# Side-chain changes in a minibinder against a Chlorobiaceae sulfurtransferase

The starting design is a 71-residue minibinder that sets three helices against a largely hydrophobic surface of a Chlorobiaceae sulfurtransferase. All structures and binding outcomes here are predicted, not measured.

Target sequence: MFGNLFSGAGALEATAAMIERTWPLPTVTARELSAMLLKKTPVMLFDVRTREEYERSHIAEAELLEPGTGPDEFMRDYGGRVRGVTLVFYCSVGQRSSEMLARIRDRCLASGAVECYNLRGGIFRWYNEGFPVFDTKGETPDIHGYNALWGMMIEKRKKK

Starting binder sequence: QRLARLSVQELLKLFKYMPPEEFKEFVKALKELYKKRKKSGDAESEDEAEEIEAMLEQLEEEAEKAERDLV

A model of the two together, with the target as the first chain:
Amino acid sequence: MFGNLFSGAGALEATAAMIERTWPLPTVTARELSAMLLKKTPVMLFDVRTREEYERSHIAEAELLEPGTGPDEFMRDYGGRVRGVTLVFYCSVGQRSSEMLARIRDRCLASGAVECYNLRGGIFRWYNEGFPVFDTKGETPDIHGYNALWGMMIEKRKKK
Amino acid sequence: QRLARLSVQELLKLFKYMPPEEFKEFVKALKELYKKRKKSGDAESEDEAEEIEAMLEQLEEEAEKAERDLV
Repeated sequence: MFGNLFSGAGALEATAAMIERTWPLPTVTARELSAMLLKKTPVMLFDVRTREEYERSHIAEAELLEPGTGPDEFMRDYGGRVRGVTLVFYCSVGQRSSEMLARIRDRCLASGAVECYNLRGGIFRWYNEGFPVFDTKGETPDIHGYNALWGMMIEKRKKK
Repeated sequence: QRLARLSVQELLKLFKYMPPEEFKEFVKALKELYKKRKKSGDAESEDEAEEIEAMLEQLEEEAEKAERDLV
């Protein structure tokens, strides 16, 4: 049933699969997101975590978005910017960002967004695949684990 | 223990559509991951280990409760 759960990578993959069953919404991989950012594709990237999590580290250019943000509030604050833009949402493993995306995707598409994606496996998968994360001082090896249990899914980098 | 309870409540949202047997299997797998990390020397701090153990115990209790409520 969950045959690969005996590793952090396997547990994260199983979690991502459960999230996709629960919220069957479009996703992008870490590689696809990285390519979008490198090509300067029109992308709005949203970090759907707490400020503490975001300040520990986040994906470059991500805007912090309070997980409880409703669709009216989101469209008031961002709706004028979505035309012709791809929106990507992430959190630690993809659960909070899937809940957010479920609330706002239809409104964004109606306003001209190209598409709204969840980052599959969240910032944990991004980090585990070696993609960079940043704090206010620049690129960092650090990442917030959300809680100690979820943190077991992170392949911690050595500090230099 | 209250911190572990809050974290479990968020996790339970993910499992609400999962059959109780799958939920129990996932909790068992998380316990095996924890045991493996302890053996390999990727040990967490004492505080982190206590948090993980508390969360796993609560998840086991919730999985057994879900199985009992299935009837």

In binder helix 1, L11 meets target W150, while L14, F15 and Y17 together cover target M18, I19 and T22. In helix 2, E22 forms a salt bridge with target R21, F26 touches target F2, L5 and M18, and L33, Y34 and R37 gather around target M152. Helix 3 lays I52, M55 and L56 against target L149.

Each variant is built on the best design so far, called the parent sequence, and compared with it. Changes always refer to the binder.

## 1. L11W+M55V

With L11W+M55V, the binder is predicted to hold the target about as tightly as the parent sequence, which is retained. The larger W11 reaches target L149 and M153 as well as W150, while the shorter V55 loses target N147. Elsewhere, some hydrogen bonds form and others break, so gains and losses may cancel.

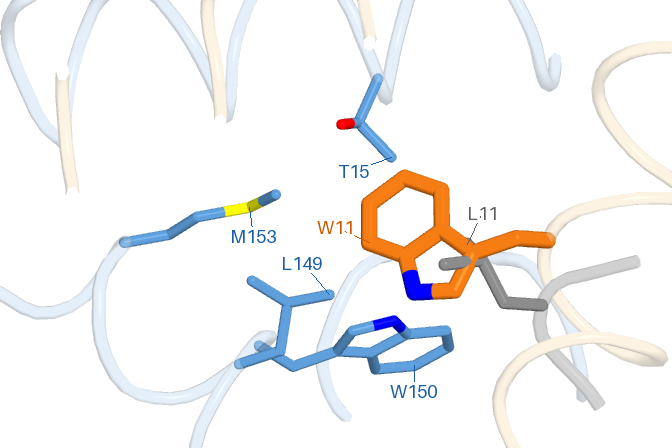
L11W beside target T15, L149, W150 and M153, with the old side chain gray, the new one orange and target residues blue. Each close-up shows one of several predicted models, with close polar atoms joined by dashes; the description keeps to bonds found in a majority of the models.

## 2. S7F+L14E+E22S

In the S7F+L14E+E22S variant, predicted recognition of the target is far poorer, and the changes are dropped. No reliable pose emerges. Plausibly, E14 puts a charge where leucine covered target M18 and I19, and S22 forfeits the salt bridge to target R21, but added bulk near target N147 from F7 may also matter.

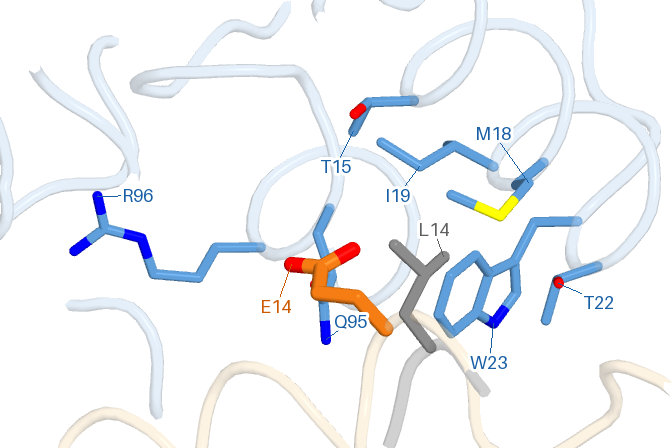
L14E, laid onto the earlier design's pose, with target M18, I19, T22 and Q95.

## 3. L14I+I52E

L14I+I52E seems to hurt predicted binding and is not kept. The variant cannot be placed with confidence. In the parent sequence, I52 nestles among target A148, L149 and M152, where a carboxylate would probably be costly to bury. The milder change at position 14 cannot be separated from it here.

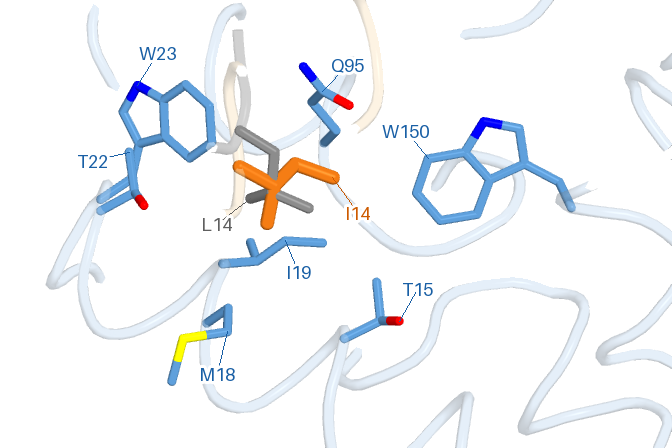
L14I with target M18, I19, Q95 and W150.

## 4. L14I+Y34M

Carrying L14I+Y34M, the modelled complex appears about as stable as that of the parent sequence, which stays. I14 keeps target M18 and I19, adds target Q95 and forms a backbone hydrogen bond to target T22. M34 still touches target M152. This tolerance of I14 points to I52E as the likelier liability in variant 3.

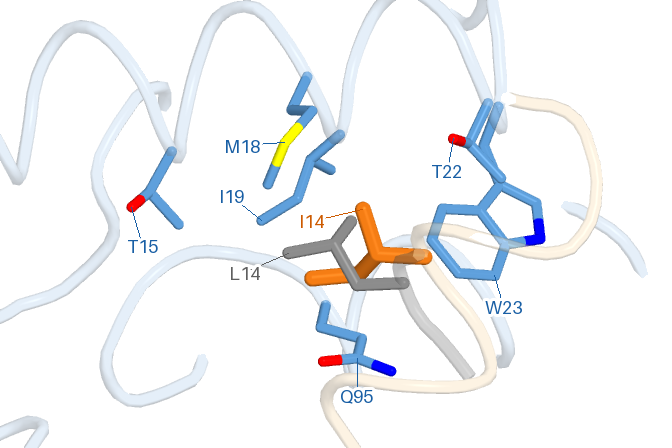
L14I with target M18, I19, T22 and Q95.

## 5. R2K+L11A+E25K

R2K+L11A+E25K has essentially no computed effect and is not adopted. Even alanine at position 11 maintains contact with target W150, suggesting that leucine's full bulk is dispensable. Neither new lysine engages the target steadily, and the residues they replace make little or no contact.

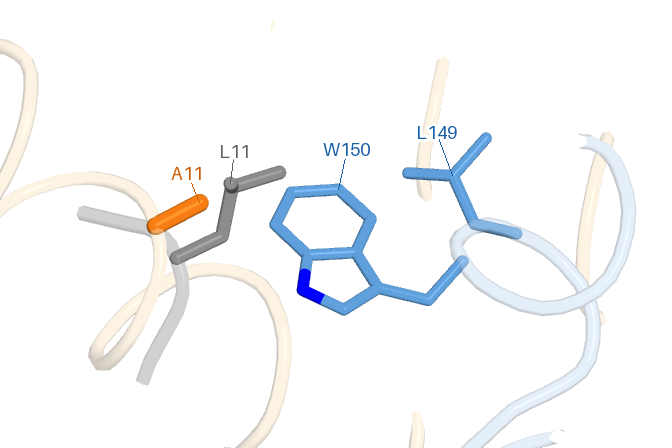
L11A with target L149 and W150.

## 6. L11D+L59I

With L11D+L59I, the binder is expected to bind much like the parent sequence, which again stands. D11 stays against target W150 and gains a hydrogen bond to it, perhaps offsetting the cost of a charge there. Position 59 only grazes target L149 as either leucine or isoleucine.

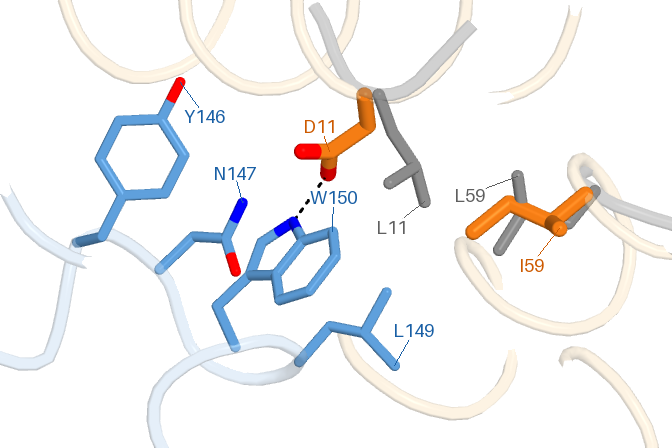
L11D and L59I with target Y146, N147, L149 and W150.

## 7. Y17F+F26L+M55F

In the Y17F+F26L+M55F variant, computed recognition is far poorer, and the set is discarded. Without a dependable pose, the cause is uncertain. Leucine may underfill the space F26 occupies by target F2, L5 and M18, and rigid F55 may fit less readily beside target L149. Position 17 also loses its hydroxyl near target T22.

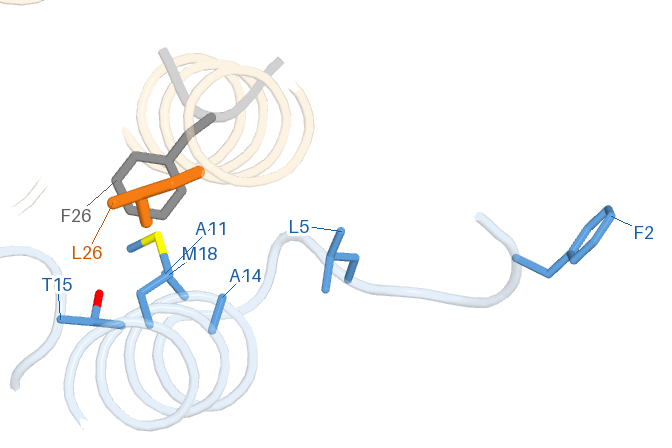
F26L with target F2, L5, T15 and M18.

## 8. R37V+I52Y

R37V+I52Y seems to hurt predicted binding severely and is dropped. The bound arrangement is unresolved, but both original residues touch target M152. Valine cannot reproduce arginine's side-chain hydrogen bond to that residue's backbone, and tyrosine may be too large for the site I52 fills.

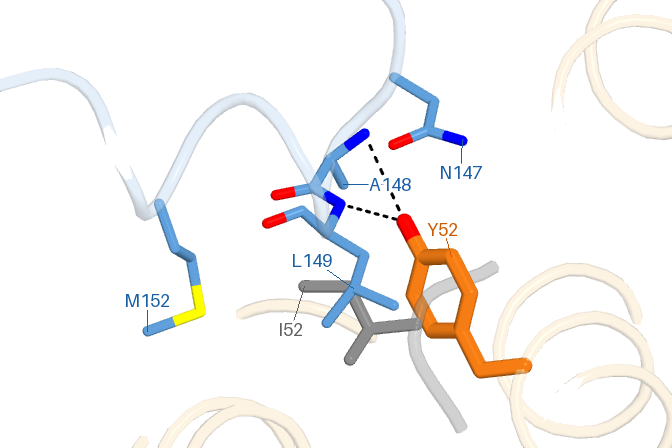
I52Y with target N147, A148, L149 and M152.

## 9. F15Y+L56E

Carrying F15Y+L56E, the complex is predicted to be far less stable, so the parent sequence remains. No trustworthy pose is available. Glutamate in place of L56 would bring a charge against nonpolar target L149, a plausible penalty, although the hydroxyl added near target M18 by Y15 could contribute.

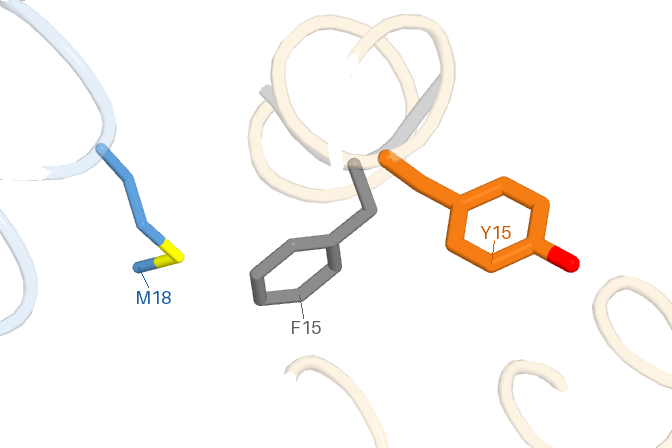
F15Y with target M18.

## 10. F26Y+A29I

F26Y+A29I is predicted to be favorable, and the variant becomes the parent sequence. The ring at position 26 keeps target M18, exchanges target F2 and L5 for A14 and T15, and now hydrogen-bonds to target T15. I29 extends beyond target L5 to F6 and A11. A polar anchor and fuller hydrophobic coverage may together outweigh the lost hydrogen bond from binder K36 to the target F6 backbone.

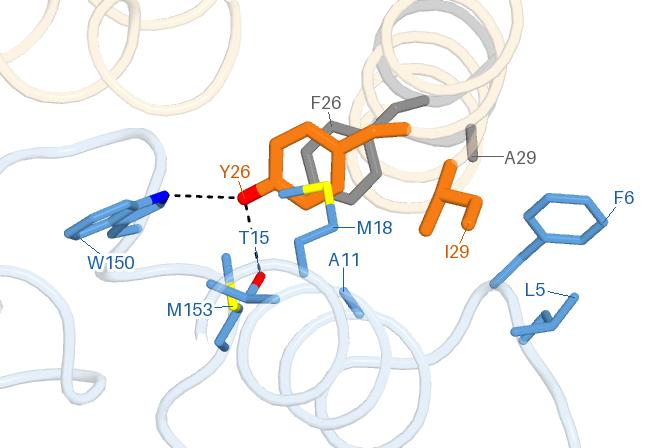
F26Y and A29I with target L5, F6, A11, T15 and M18.

## 11. I29F+M55H

With I29F+M55H, the binder is predicted to bind more loosely than the new parent sequence, which is kept. F29 retains isoleucine's partners and adds target G10, while H55 still meets target N147 and L149. The contacts do not explain the decline.

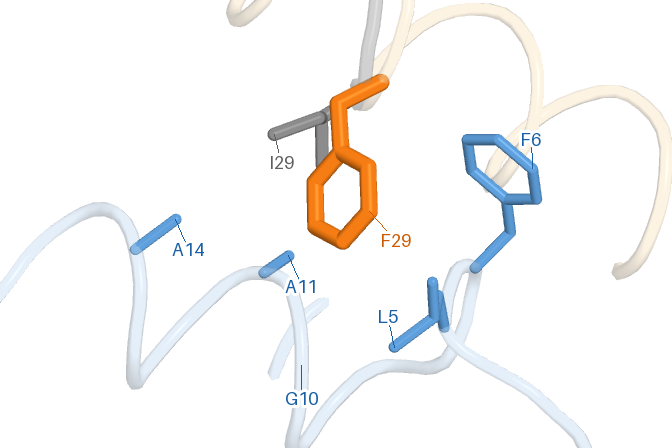
I29F with target L5, F6, G10 and A11.

## 12. S7N+F15L+Y17N

In the S7N+F15L+Y17N variant, predicted recognition improves, and all three changes carry forward. Where S7 only brushes target N147, N7 hydrogen-bonds to the side chain and backbone of target Y146 and makes a backbone hydrogen bond to target N147. N17 touches target T22, whereas Y17 has no steady partner in the parent sequence. Position 15 lacks one both before and after. The new polar network is a plausible source of the gain, though it is not isolated.

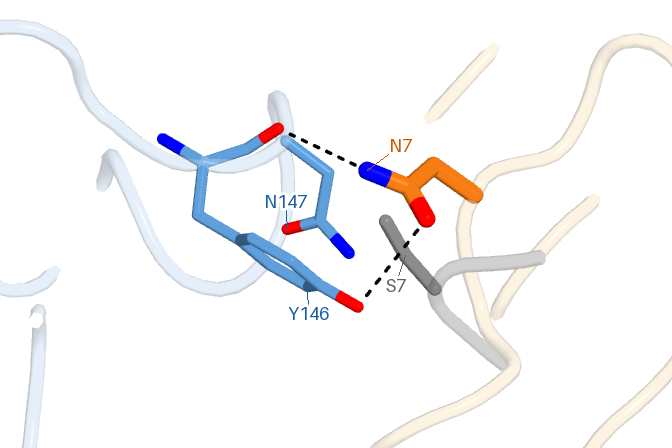
S7N with target Y146 and N147.

## 13. Y26I+E51M

Y26I+E51M seems to weaken computed binding greatly and is rejected. In the parent sequence, Y26 hydrogen-bonds to both target T15 and W150. Isoleucine preserves nonpolar contact but can form neither bond, which probably matters. M51 also largely withdraws from target A148, so the loss may be shared.

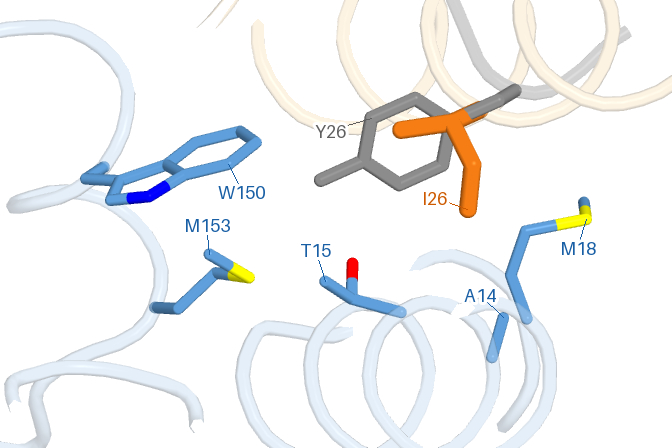
Y26I with target A14, T15, M18 and W150.

## 14. R37F+E44Q

Carrying R37F+E44Q, the modelled complex appears less stable, and the changes are set aside. F37 still rests on target M152 but lacks arginine's hydrogen bond to its backbone, a possible cause. Position 44 merely trades a faint contact with target M152 for one with target K156.

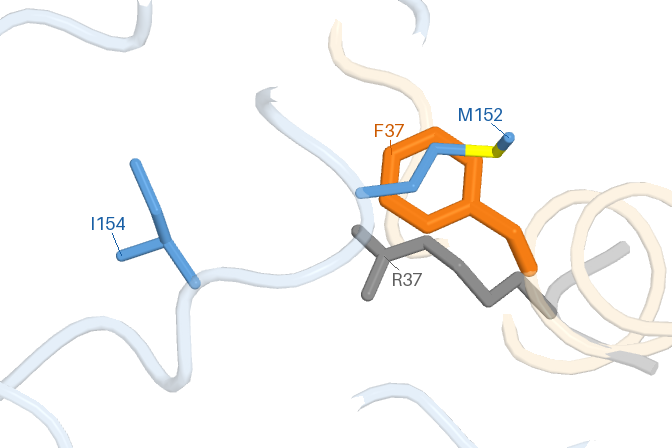
R37F with target M152 and I154.

## 15. L14Q+E22N

L14Q+E22N is computed to be strongly unfavorable and is not retained. Neutral N22 loses the salt bridge to target R21. Q14 gains contact with target R96 and a backbone hydrogen bond to target Q95, while binder E10 loses its own bond to that glutamine. Both the missing charge pair and greater polarity at position 14 may contribute.

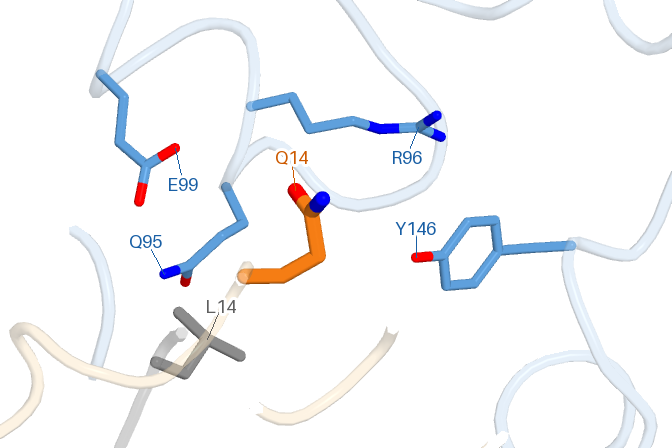
L14Q, with the old binder laid onto the new pose, beside target Q95, R96, E99 and Y146.

## 16. K36R+L59E

With K36R+L59E, the binder is predicted to bind far more loosely, leaving the parent sequence in place. The variant has no reliable pose. K36 only skims target F6 and S7, as L59 does target L149, so the old contacts explain little. A charge at position 59 might disturb the nearby hydrophobic patch or the binder's own fold.

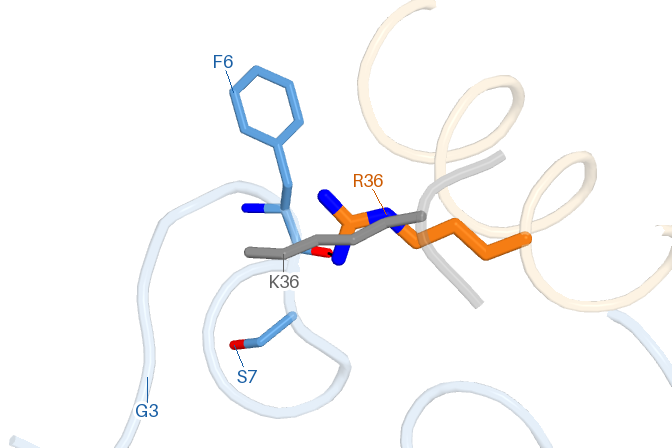
K36R with target G3, F6 and S7.

## 17. Q9Y+L14M

In the Q9Y+L14M variant, modelled recognition improves, and it becomes the parent sequence. L14 contacts only target Q95 at this stage, whereas M14 also reaches target I19 and W150. Position 9 remains marginal beside target Y146. Methionine's flexible nonpolar reach is thus the likelier contributor, though it is not tested alone. Binder N17 also gains target W23, and binder L33 gains target F6.

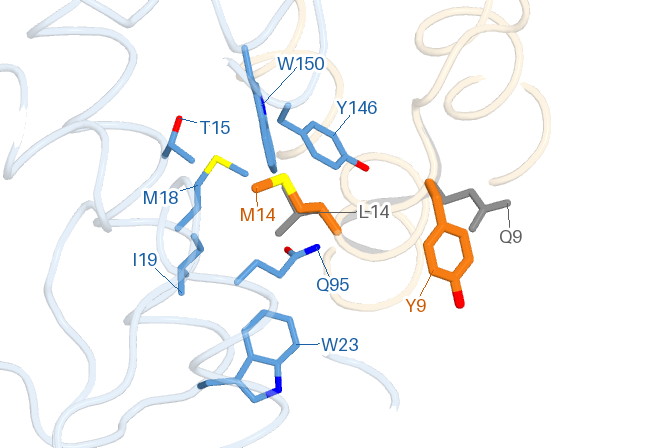
L14M and Q9Y with target I19, W23, Q95, Y146 and W150.

## 18. M18L+L56I

M18L+L56I seems to hurt predicted binding badly and is dropped. Binder L18 still meets target M18, and I56 still meets target L149, so local contacts do not account for the result. Farther away, binder N7 and E10 lose hydrogen bonds to target Y146, and E10 loses one to target Q95. Altered side-chain branching may shift how the helices sit.

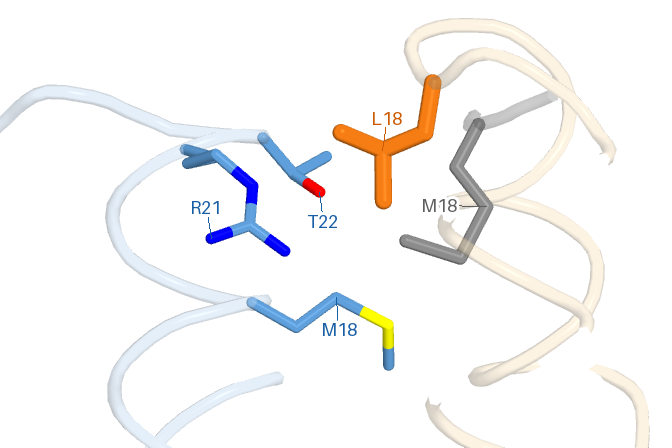
Binder M18L with target M18, R21 and T22.

## The final design and what the target favors

The best design is variant 17, which carries S7N+Q9Y+L14M+F15L+Y17N+F26Y+A29I. It is predicted to bind far better than the starting design, with a confidently modelled interface.

Final binder sequence: QRLARLNVYELLKMLKNMPPEEFKEYVKILKELYKKRKKSGDAESEDEAEEIEAMLEQLEEEAEKAERDLV

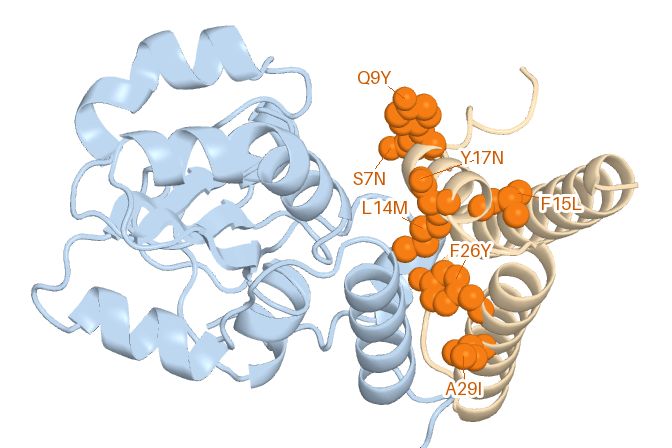
The final complex, with the target pale blue, the binder pale orange and side chains that differ from the start as orange spheres.

The predictions favor a hydrophobic face held by well-placed polar groups. Binder I52, M55 and L56 cover target L149, while L33, Y34 and R37 surround target M152. A medium-sized aliphatic residue at position 29 suits target L5, F6 and A11, and a flexible nonpolar one at position 14 spans target I19 and W150. The favored polar groups are tyrosine at 26 for target T15 and W150, asparagine at 7 for target Y146, and glutamate at 10 for target Q95. Position 11 is permissive, accepting large, small and acidic side chains.

Because the changes come in groups, individual preferences remain inferences. The predictions disfavor variants that put glutamate at 14, 52, 56 or 59, remove the aromatic ring at 26, place rings at 52 or 55, or give up E22 or R37. They also favor keeping binder M18 and L56, where even a conservative pair of changes brings a large predicted loss.